# Editing a nanobody against a WxL domain-containing protein

The starting design was a 121-residue nanobody set against a WxL domain-containing protein from the Terrabacteria group, possibly just one domain of it. All structures and binding changes here were computed, and none was confirmed by measurement.

Target: MALYWASNAAMATTAAPSPVTTGTAAKTLLQIATPSTRSIKVVEWGISFDGSTAAEPIRCELIQTDVAATVTAHVAAGVQPYDDPGAPASLMTLGTSATGYTSSSEGTITATRTGDLQLISPTTLYVKQWPLGREFRVPVSKFLRVRVTAAAAVNAYTYVVWEE

Starting nanobody: QVQLVESGGGLVQAGGSLRLSCAASGFIDDTDVMHWYRQAPGKEREWVAAILGFNDNIHYADSVKGRFTISRDNAKNTVYLQMNSLKPEDTAVYYCNVWKFGLDEEYYRYWGQGTQVTVSS

The two are predicted to dock like this:
């Protein structure tokens, strides 16, 4: 078993990743799609914002959904081994309706499971690490999402660490 | 679907206290966010406080932190704002707001009509 991670940005080789605007509607910043052959355990997630003024906090969710958001697809380089650099490539499904970032559409969701739900100030950050053996688990053929809803747009970085 | 009625406003001297109530008719659950906002004459509406029932998340604007306390009574479907050490700059119409979230990307804000708070020097 190996740990993998992805963020809400392409894995650039010559530039820093850019944060992504929350907008003011519900928006999936990062989506991880489990294939029919592999479930996962979420070990950690985090999110930070670049707000400069305390304002209405942002409703931030780590959720499992039954349908995909439409996203900018990650390529294999965007989903990397975390603890073992020699680990095989992640089994998570890549694609615009699968593992990727920065949604253009949320889809029509009919079922969710909540892994975490927080109000987070637009001037700060949040990280959650699950204790060993108590991780939030995502079954096969589901979509794990970091989703935010902000009253005023700010830019966000987010990431998820999971075990395959 | 949700109606909000604020009460408890009035005229108070600086240093005094008031307790605002926001009674909701309609379903509010732990994943919805309840807010207080205020708007002084000639100014933009500003956020004051927020409460999320899930994990008991509570946040305050810097201008009221330490003086105001937001709370929620689920049995009465009511949100409160306890305002202590009131200052003339707290004079405003105070609005209750609920931000309801559904399963999809659509979300709804419901606003009360507001209650006037006037703090005299």
């Amino acid at each position: 078993m190996a740990l993998y991670w992805a963020s809400n940005a392409a894995m650039a080789t010559t530039a820093a990743p850019s944060p992504v605007t929350t907008g003011t509607a519900a928006k999936t910043l990062l989506q991880i799609a489990t294939p029919s052959t592999r479930s996962i355990k979420v070990v950690e997630w985090g999110i930070s914002f670049d707000g400069s003024t305390a304002a209405e906090p942002i409703r931030c969710e780590l959720i499992q959904t039954d349908v995909a958001a439409t996203v900018t697809a990650h390529v294999a380089a965007g989903v990397q081994p975390y603890d073992d650099p020699g680990a095989p490539a992640s089994l998570m499904t890549l694609g615009t309706s699968a593992t990727g970032y920065t949604s253009s559409s949320e889809g029509t969701i009919t079922a969710t499971r909540t892994g975490d739900l927080q109000l987070i100030s637009p001037t700060t950050l949040y990280v959650k690490q699950w204790p060993l053996g108590r991780e939030f688990r995502v079954p096969v053929s589901k979509f794990l999402r970091v989703r935010v809803t902000a009253a005023a747009a700010v830019n966000a970085y987010t990431y998820v660490v999971w075990e395959e | 679907q949700v109606q909000l009625v604020e009460s408890g406003g009035g005229l108070v001297q600086a240093g005094g206290s008031l307790r605002l109530s926001c009674a909701a008719s309609g379903f509010i659950d732990d994943t919805d966010v309840m807010h207080w906002y205020r708007q002084a004459p000639g100014k933009e509406r500003e956020w004051v406080a927020a409460i999320l029932g899930f994990n008991d998340n509570i946040h305050y604007a810097d201008s009221v932190k330490g003086r105001f306390t937001i709370s929620r009574d689920n049995a009465k479907n009511t949100v409160y704002l306890q305002m202590n050490s009131l200052k003339p700059e707290d004079t405003a119409v105070y609005y209750c707001n609920v931000w309801k979230f559904g399963l999809d990307e659509e979300y709804y804000r419901y606003w009360g009509q507001g209650t006037q708070v006037t703090v005299s020097s």

Numbering runs sequentially along each chain rather than following an antibody scheme.

The nanobody's CDR1 lay against the target's R59, L117 and L119, while CDR2 covered the target strand from L117 to I120. CDR3 reached the target's T110 and its stretch from T149 to A151. Binder residues H35, Y37, W47 and R109 gathered around the target's E56.

Each candidate was made from the best design so far, called the reference, and compared with it. Edits always name binder residues.

## 1. H35I and F54V

In CDR1, H35 hydrogen-bonded to and rested on the target's E56; in CDR2, F54 touched target L117. The model found this candidate about as likely to bind, so the reference stayed. Neither new side chain kept a steady contact. The binder's Y37 and W47 gained contacts with target E56 and A54, respectively, perhaps compensating.

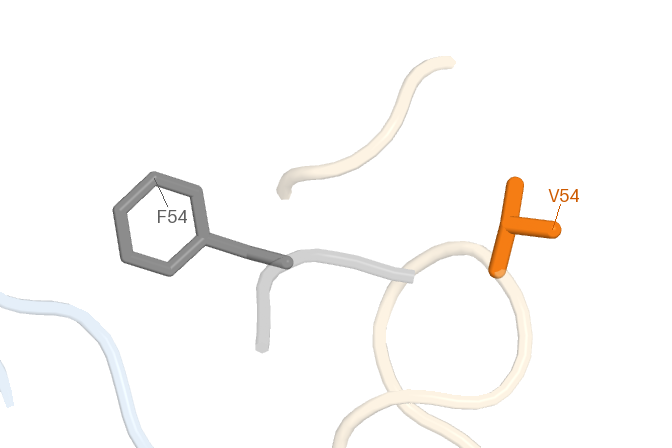
F54V is shown with the old side chain gray and the new one orange; target residues, blue in close-ups, are too distant to appear here. Only one of the repeated predictions is pictured each time, with dashes for its possible hydrogen bonds; the text counts only contacts that most of the models share.

## 2. A50M and Y107L

A50 sat against the target's P57, while Y107 hydrogen-bonded to the backbone of target T24 and touched A25 and T149. The pair was predicted to diminish binding greatly. No reliable pose emerged. Methionine may have crowded a space suited to alanine, though the edits were not separated.

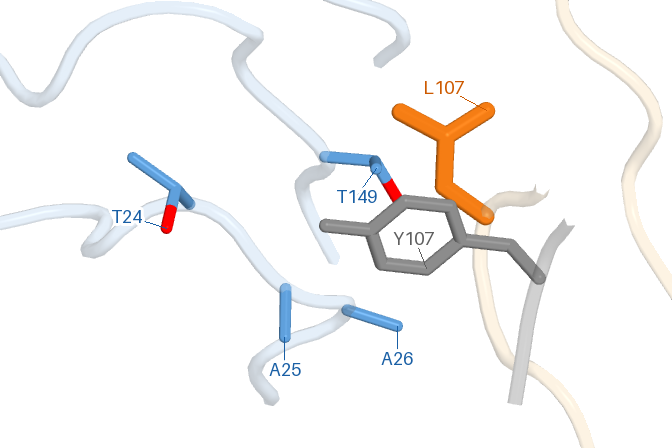
Y107L is shown with target T24, A25, A26 and T149.

## 3. V33I and R109K

V33 touched the target's R59 and L119, and R109 formed a salt bridge with target E56. This candidate was more likely to bind, by the model, and became the reference, carrying both edits forward.

I33 kept the same partners, whereas K109 had no steady contact. Target E56 also lost its hydrogen bond to binder H35 but gained packing from Y37. Isoleucine's extra carbon may have filled its space better, although neither edit can take sole credit.

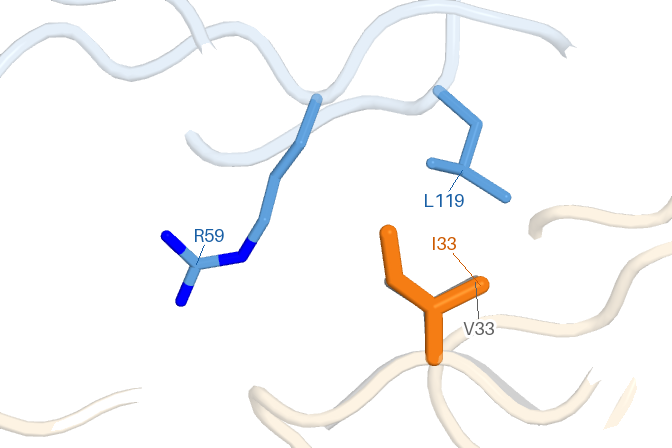
V33I is shown with target R59 and L119.

## 4. F101V and L103G

In CDR3, F101 lay on the target's R59 and T149. L103 touched target T110, and its backbone hydrogen-bonded to R147. Shrinking both was computed to be strongly unfavorable. The model could not place the binder with confidence, plausibly because the loop had lost nonpolar surface and gained a flexible glycine.

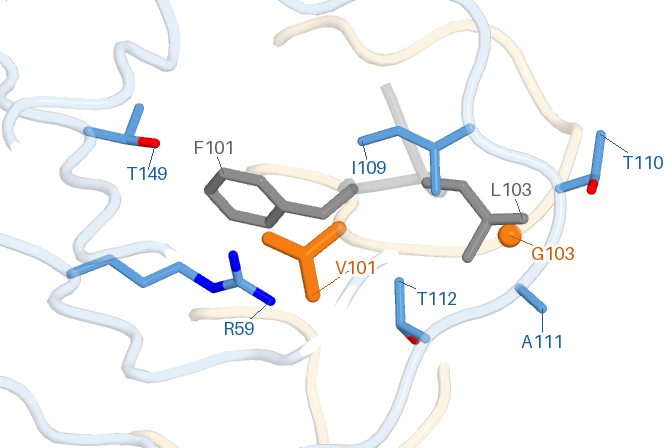
L103G and F101V are overlaid on the reference pose, with target R59, I109 to T112, and T149.

## 5. L103D and K109R

L103 contacted the target's T110 and R147, while K109 had no regular partner. By the model, this candidate was far less likely to bind. D103 only grazed target I109, although R109 restored the salt bridge to target E56. Aspartate, short and charged, was probably a poor substitute for leucine's packing.

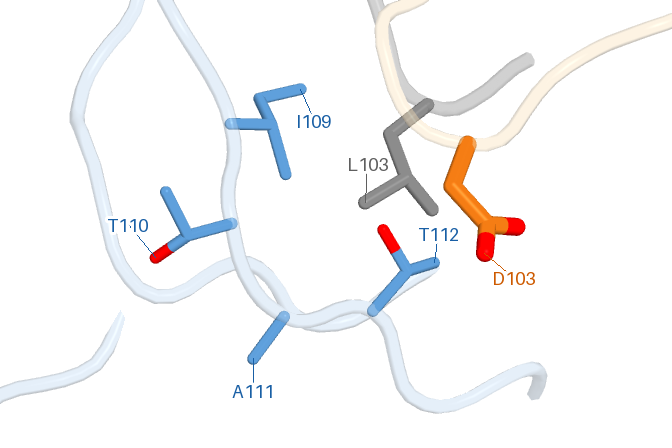
L103D is shown with target I109, T110, A111 and T112.

## 6. W99R and L103D

W99 spread across the target's T149, A150 and A151, and L103 met target T110 and R147. Predicted binding diminished sharply. No dependable pose was found. Charged side chains are costly to bury, and these small, uncharged packing partners probably offered little in return.

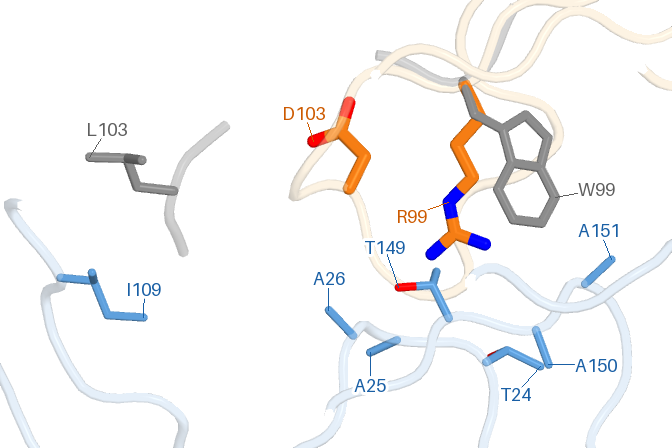
W99R and L103D are overlaid on the reference pose, with target T24 to A26, I109, and T149 to A151.

## 7. L52M and N57Y

L52 covered the target's L117, Q118 and L119. N57 touched target Q118 and L119 and hydrogen-bonded to the latter's backbone. The computed effect was highly unfavorable, and the binder's placement became uncertain. A bulky tyrosine may have been unable to reproduce asparagine's close backbone bond, and methionine may also have disturbed the fit.

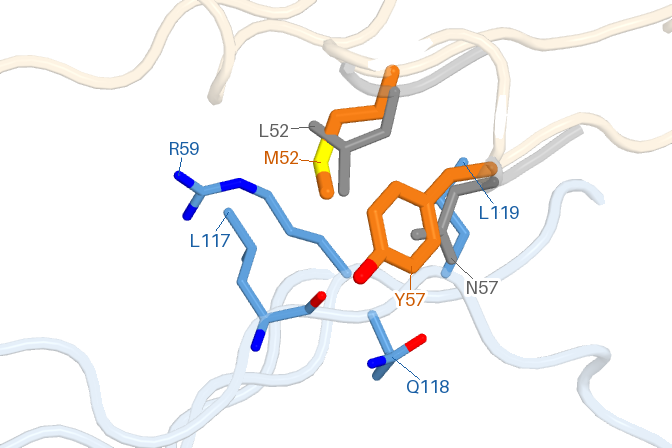
N57Y and L52M are overlaid on the reference pose, with target R59 and L117 to L119.

## 8. H35F and Y107V

H35 by now only brushed the target's E56, while Y107 bonded to the backbone of target T24 and touched T149. Together the edits were predicted to boost binding, and both entered the new reference.

F35 packed against target E56, and binder W47 gained hydrogen bonds to the backbone of target A54 and A55. V107 scarcely reached target T149. A snugger fit around the target's E56 loop may have outweighed the lost tyrosine contacts.

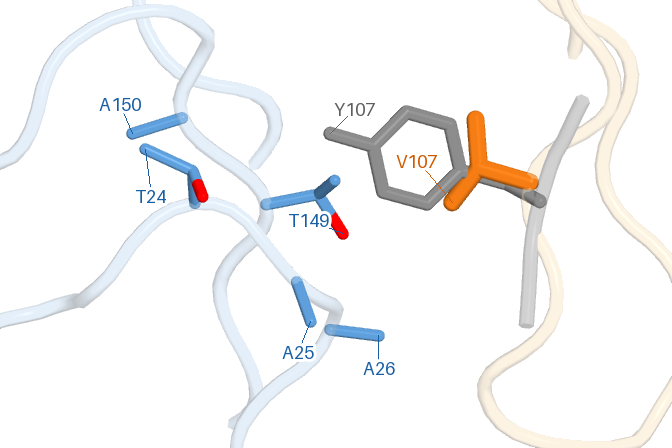
Y107V is shown with target T24, A25, A26, T149 and A150.

## 9. T31I and L103I

T31 touched the target's L117 and hydrogen-bonded through its backbone to target R59; L103 rested on target T110. The candidate was much less likely to bind, by the model, and had no trustworthy pose. Both edits looked modest, and the contacts did not explain so large an effect.

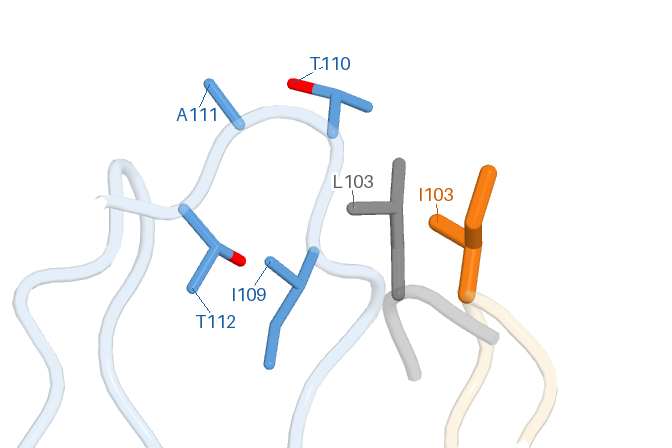
L103I is shown with target I109, T110, A111 and T112.

## 10. F101V and E105Y

F101 leaned on the target's R59 and T149, and E105 touched target E106. This combination was computed to be unfavorable.

Y105 met target A26, E106, G107 and I109 through packing and backbone hydrogen bonds. V101, however, shifted to target A26, while binder T31 and L103 lost their packing. The new contacts apparently did not repay those surrendered.

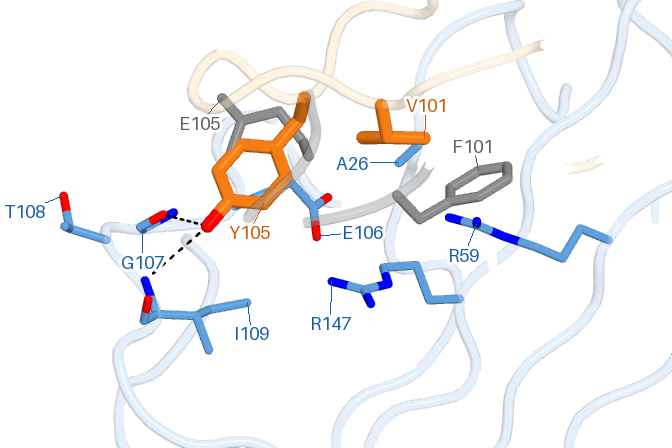
E105Y and F101V are shown with target A26, R59, E106 to I109, and R147.

## 11. F101W and L103I

F101 contacted the target's R59 and T149, and L103 contacted target T110. The edits were predicted to diminish binding. W101 kept both partners, and binder E105 gained a salt bridge to target R147, but I103 made no steady contact. Isoleucine branches closer to the backbone than leucine, which may have spoiled its reach.

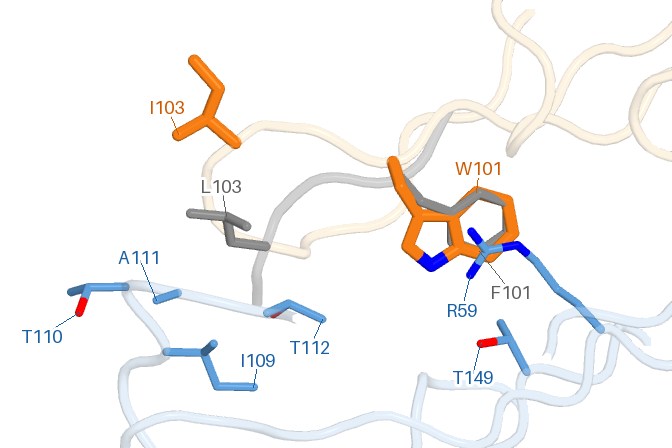
F101W and L103I are shown with target R59, I109 to T112, and T149.

## 12. L52F and F101W

L52 lay along the target's L117 to L119, and F101 against target R59 and T149. Enlarging both made binding far less likely, by the model. No convincing pose remained. Since W101 had kept its contacts in candidate 11, crowding by F52 was the likelier cause.

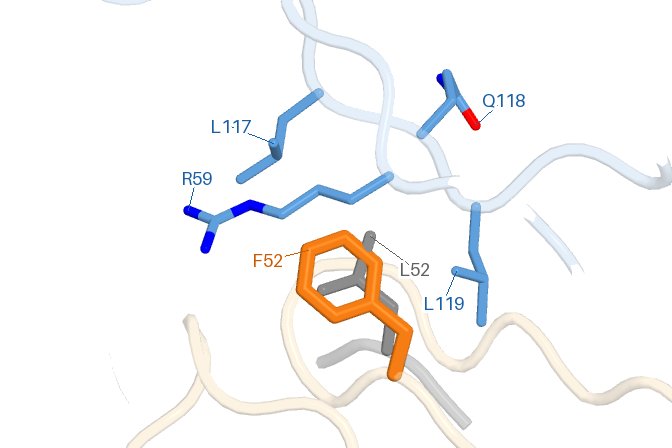
L52F is shown with target R59, L117, Q118 and L119.

## 13. T31D and I33K

T31 met the target's R59 and L117, while I33 packed against target R59 and L119. Introducing these charges was computed to be very unfavorable, leaving the pose unresolved. Lysine would have put a positive charge near the target's arginine and leucine, probably suiting neither.

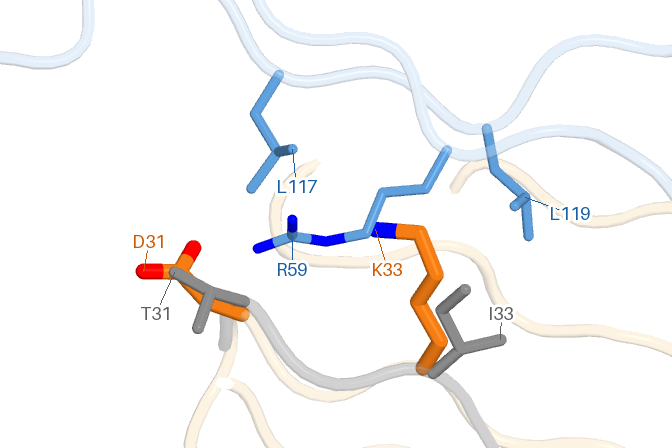
I33K and T31D are overlaid on the reference pose, with target R59, L117 and L119.

## 14. T31D and K109R

T31 again started against the target's R59 and L117, and K109 lacked a steady partner. The prediction was for greatly diminished binding. D31 hardly touched either target residue, so opposite charges did not ensure a pairing with R59. As in candidate 5, R109 regained its salt bridge to target E56, seemingly without offsetting the loss.

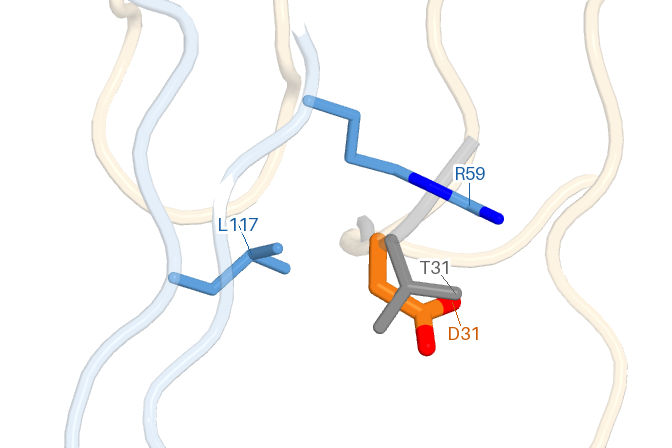
T31D is shown with target R59 and L117.

## 15. F35H and V107I

F35 rested on the target's E56, and V107 only skimmed target T149. By the model, binding became much less likely. I107 packed against target T149, but H35 made no steady contact, and binder W47 lost its bonds to the target backbone. This suggested that phenylalanine helped seat its neighbor.

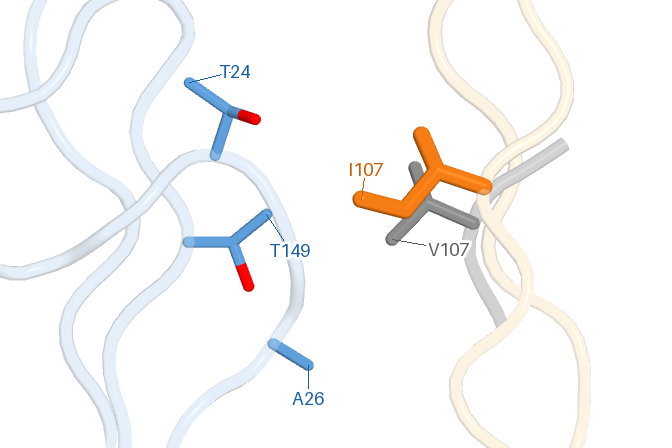
V107I is shown with target T24, A26 and T149.

## 16. L52Q and W99I

L52 covered the target's L117 to L119, and W99 covered target T149 to A151. The pair was computed to be deeply unfavorable. With no credible pose, the cause was uncertain, but polar glutamine and smaller isoleucine could each have weakened a nonpolar patch.

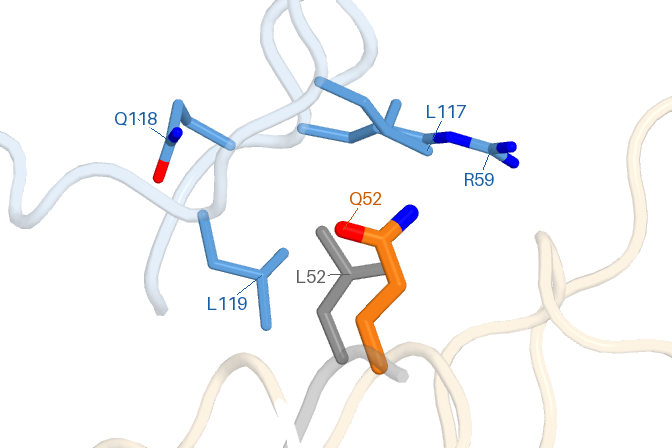
L52Q is shown with target R59, L117, Q118 and L119.

## 17. F35M and F101M

F35 touched the target's E56, and F101 touched target R59 and T149. Replacing both rings was predicted to diminish binding severely. M35 lost steady contact, M101 traded target T149 for A26, and binder W47's hydrogen bonds vanished again. Flexible methionine apparently could not stand in for a flat ring.

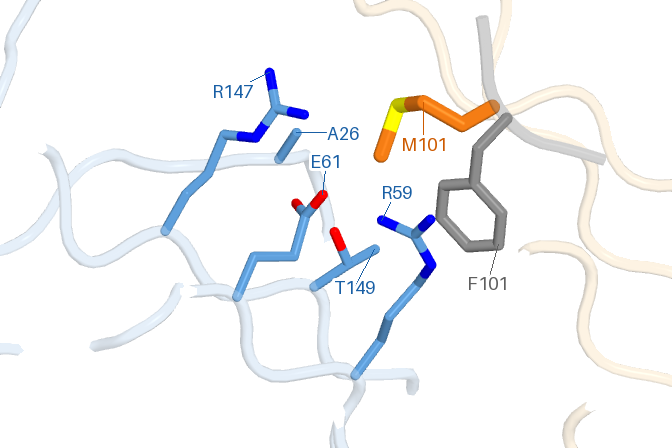
F101M is shown with target A26, R59, E61, R147 and T149.

## 18. F35H and F101N

Here too, F35 began on the target's E56 and F101 on target R59 and T149. This candidate was far less likely to bind, by the model, and yielded no reliable pose. Smaller, more polar side chains probably sacrificed packing at both sites.

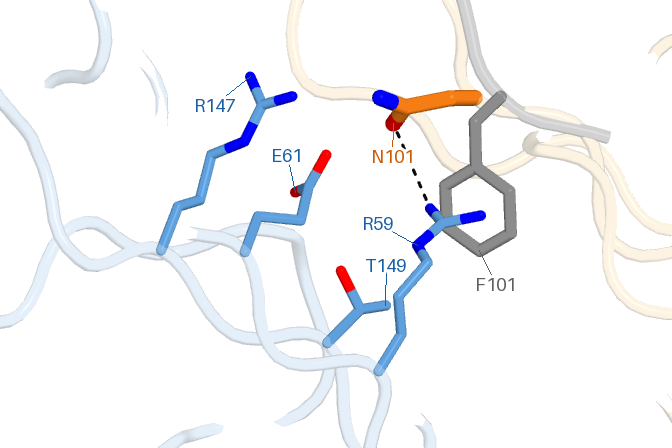
F101N is shown with target R59, E61, R147 and T149.

## The best design and what the target wants

Candidate 8 was the best overall, combining V33I, H35F, Y107V and R109K. It had a confidently modelled interface and was predicted to be far more likely to bind than the start.

Final nanobody: QVQLVESGGGLVQAGGSLRLSCAASGFIDDTDIMFWYRQAPGKEREWVAAILGFNDNIHYADSVKGRFTISRDNAKNTVYLQMNSLKPEDTAVYYCNVWKFGLDEEVYKYWGQGTQVTVSS

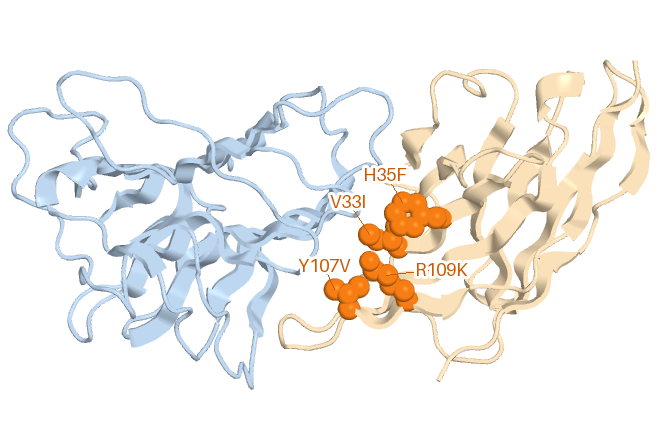
The final complex shows the target in pale blue and the binder in pale orange, with side chains changed from the start as orange spheres.

The predictions favored closely fitted, largely nonpolar packing, although paired edits left individual contributions uncertain. Around the target's A54 to P57 loop, they favored the binder's aromatic F35 beside Y37 and W47, with a small A50. Along the target's R59 and L117 to L119, they favored binder T31, aliphatic I33 and L52, and N57 and H59 bonding to the strand's backbone. In CDR3, they favored W99 over the target's T149 to A151, F101 against target R59 and T149, and L103 on target T110.

The predictions argued against charges at binder positions 31, 33, 99 and 103, extra bulk at 50, 52 and 57, and losing the rings at 99 and 101 or, once installed, phenylalanine at 35. The binder's V107 and K109 needed little direct contact, and restoring the salt bridge to target E56 never rescued a candidate whose modelled packing had suffered.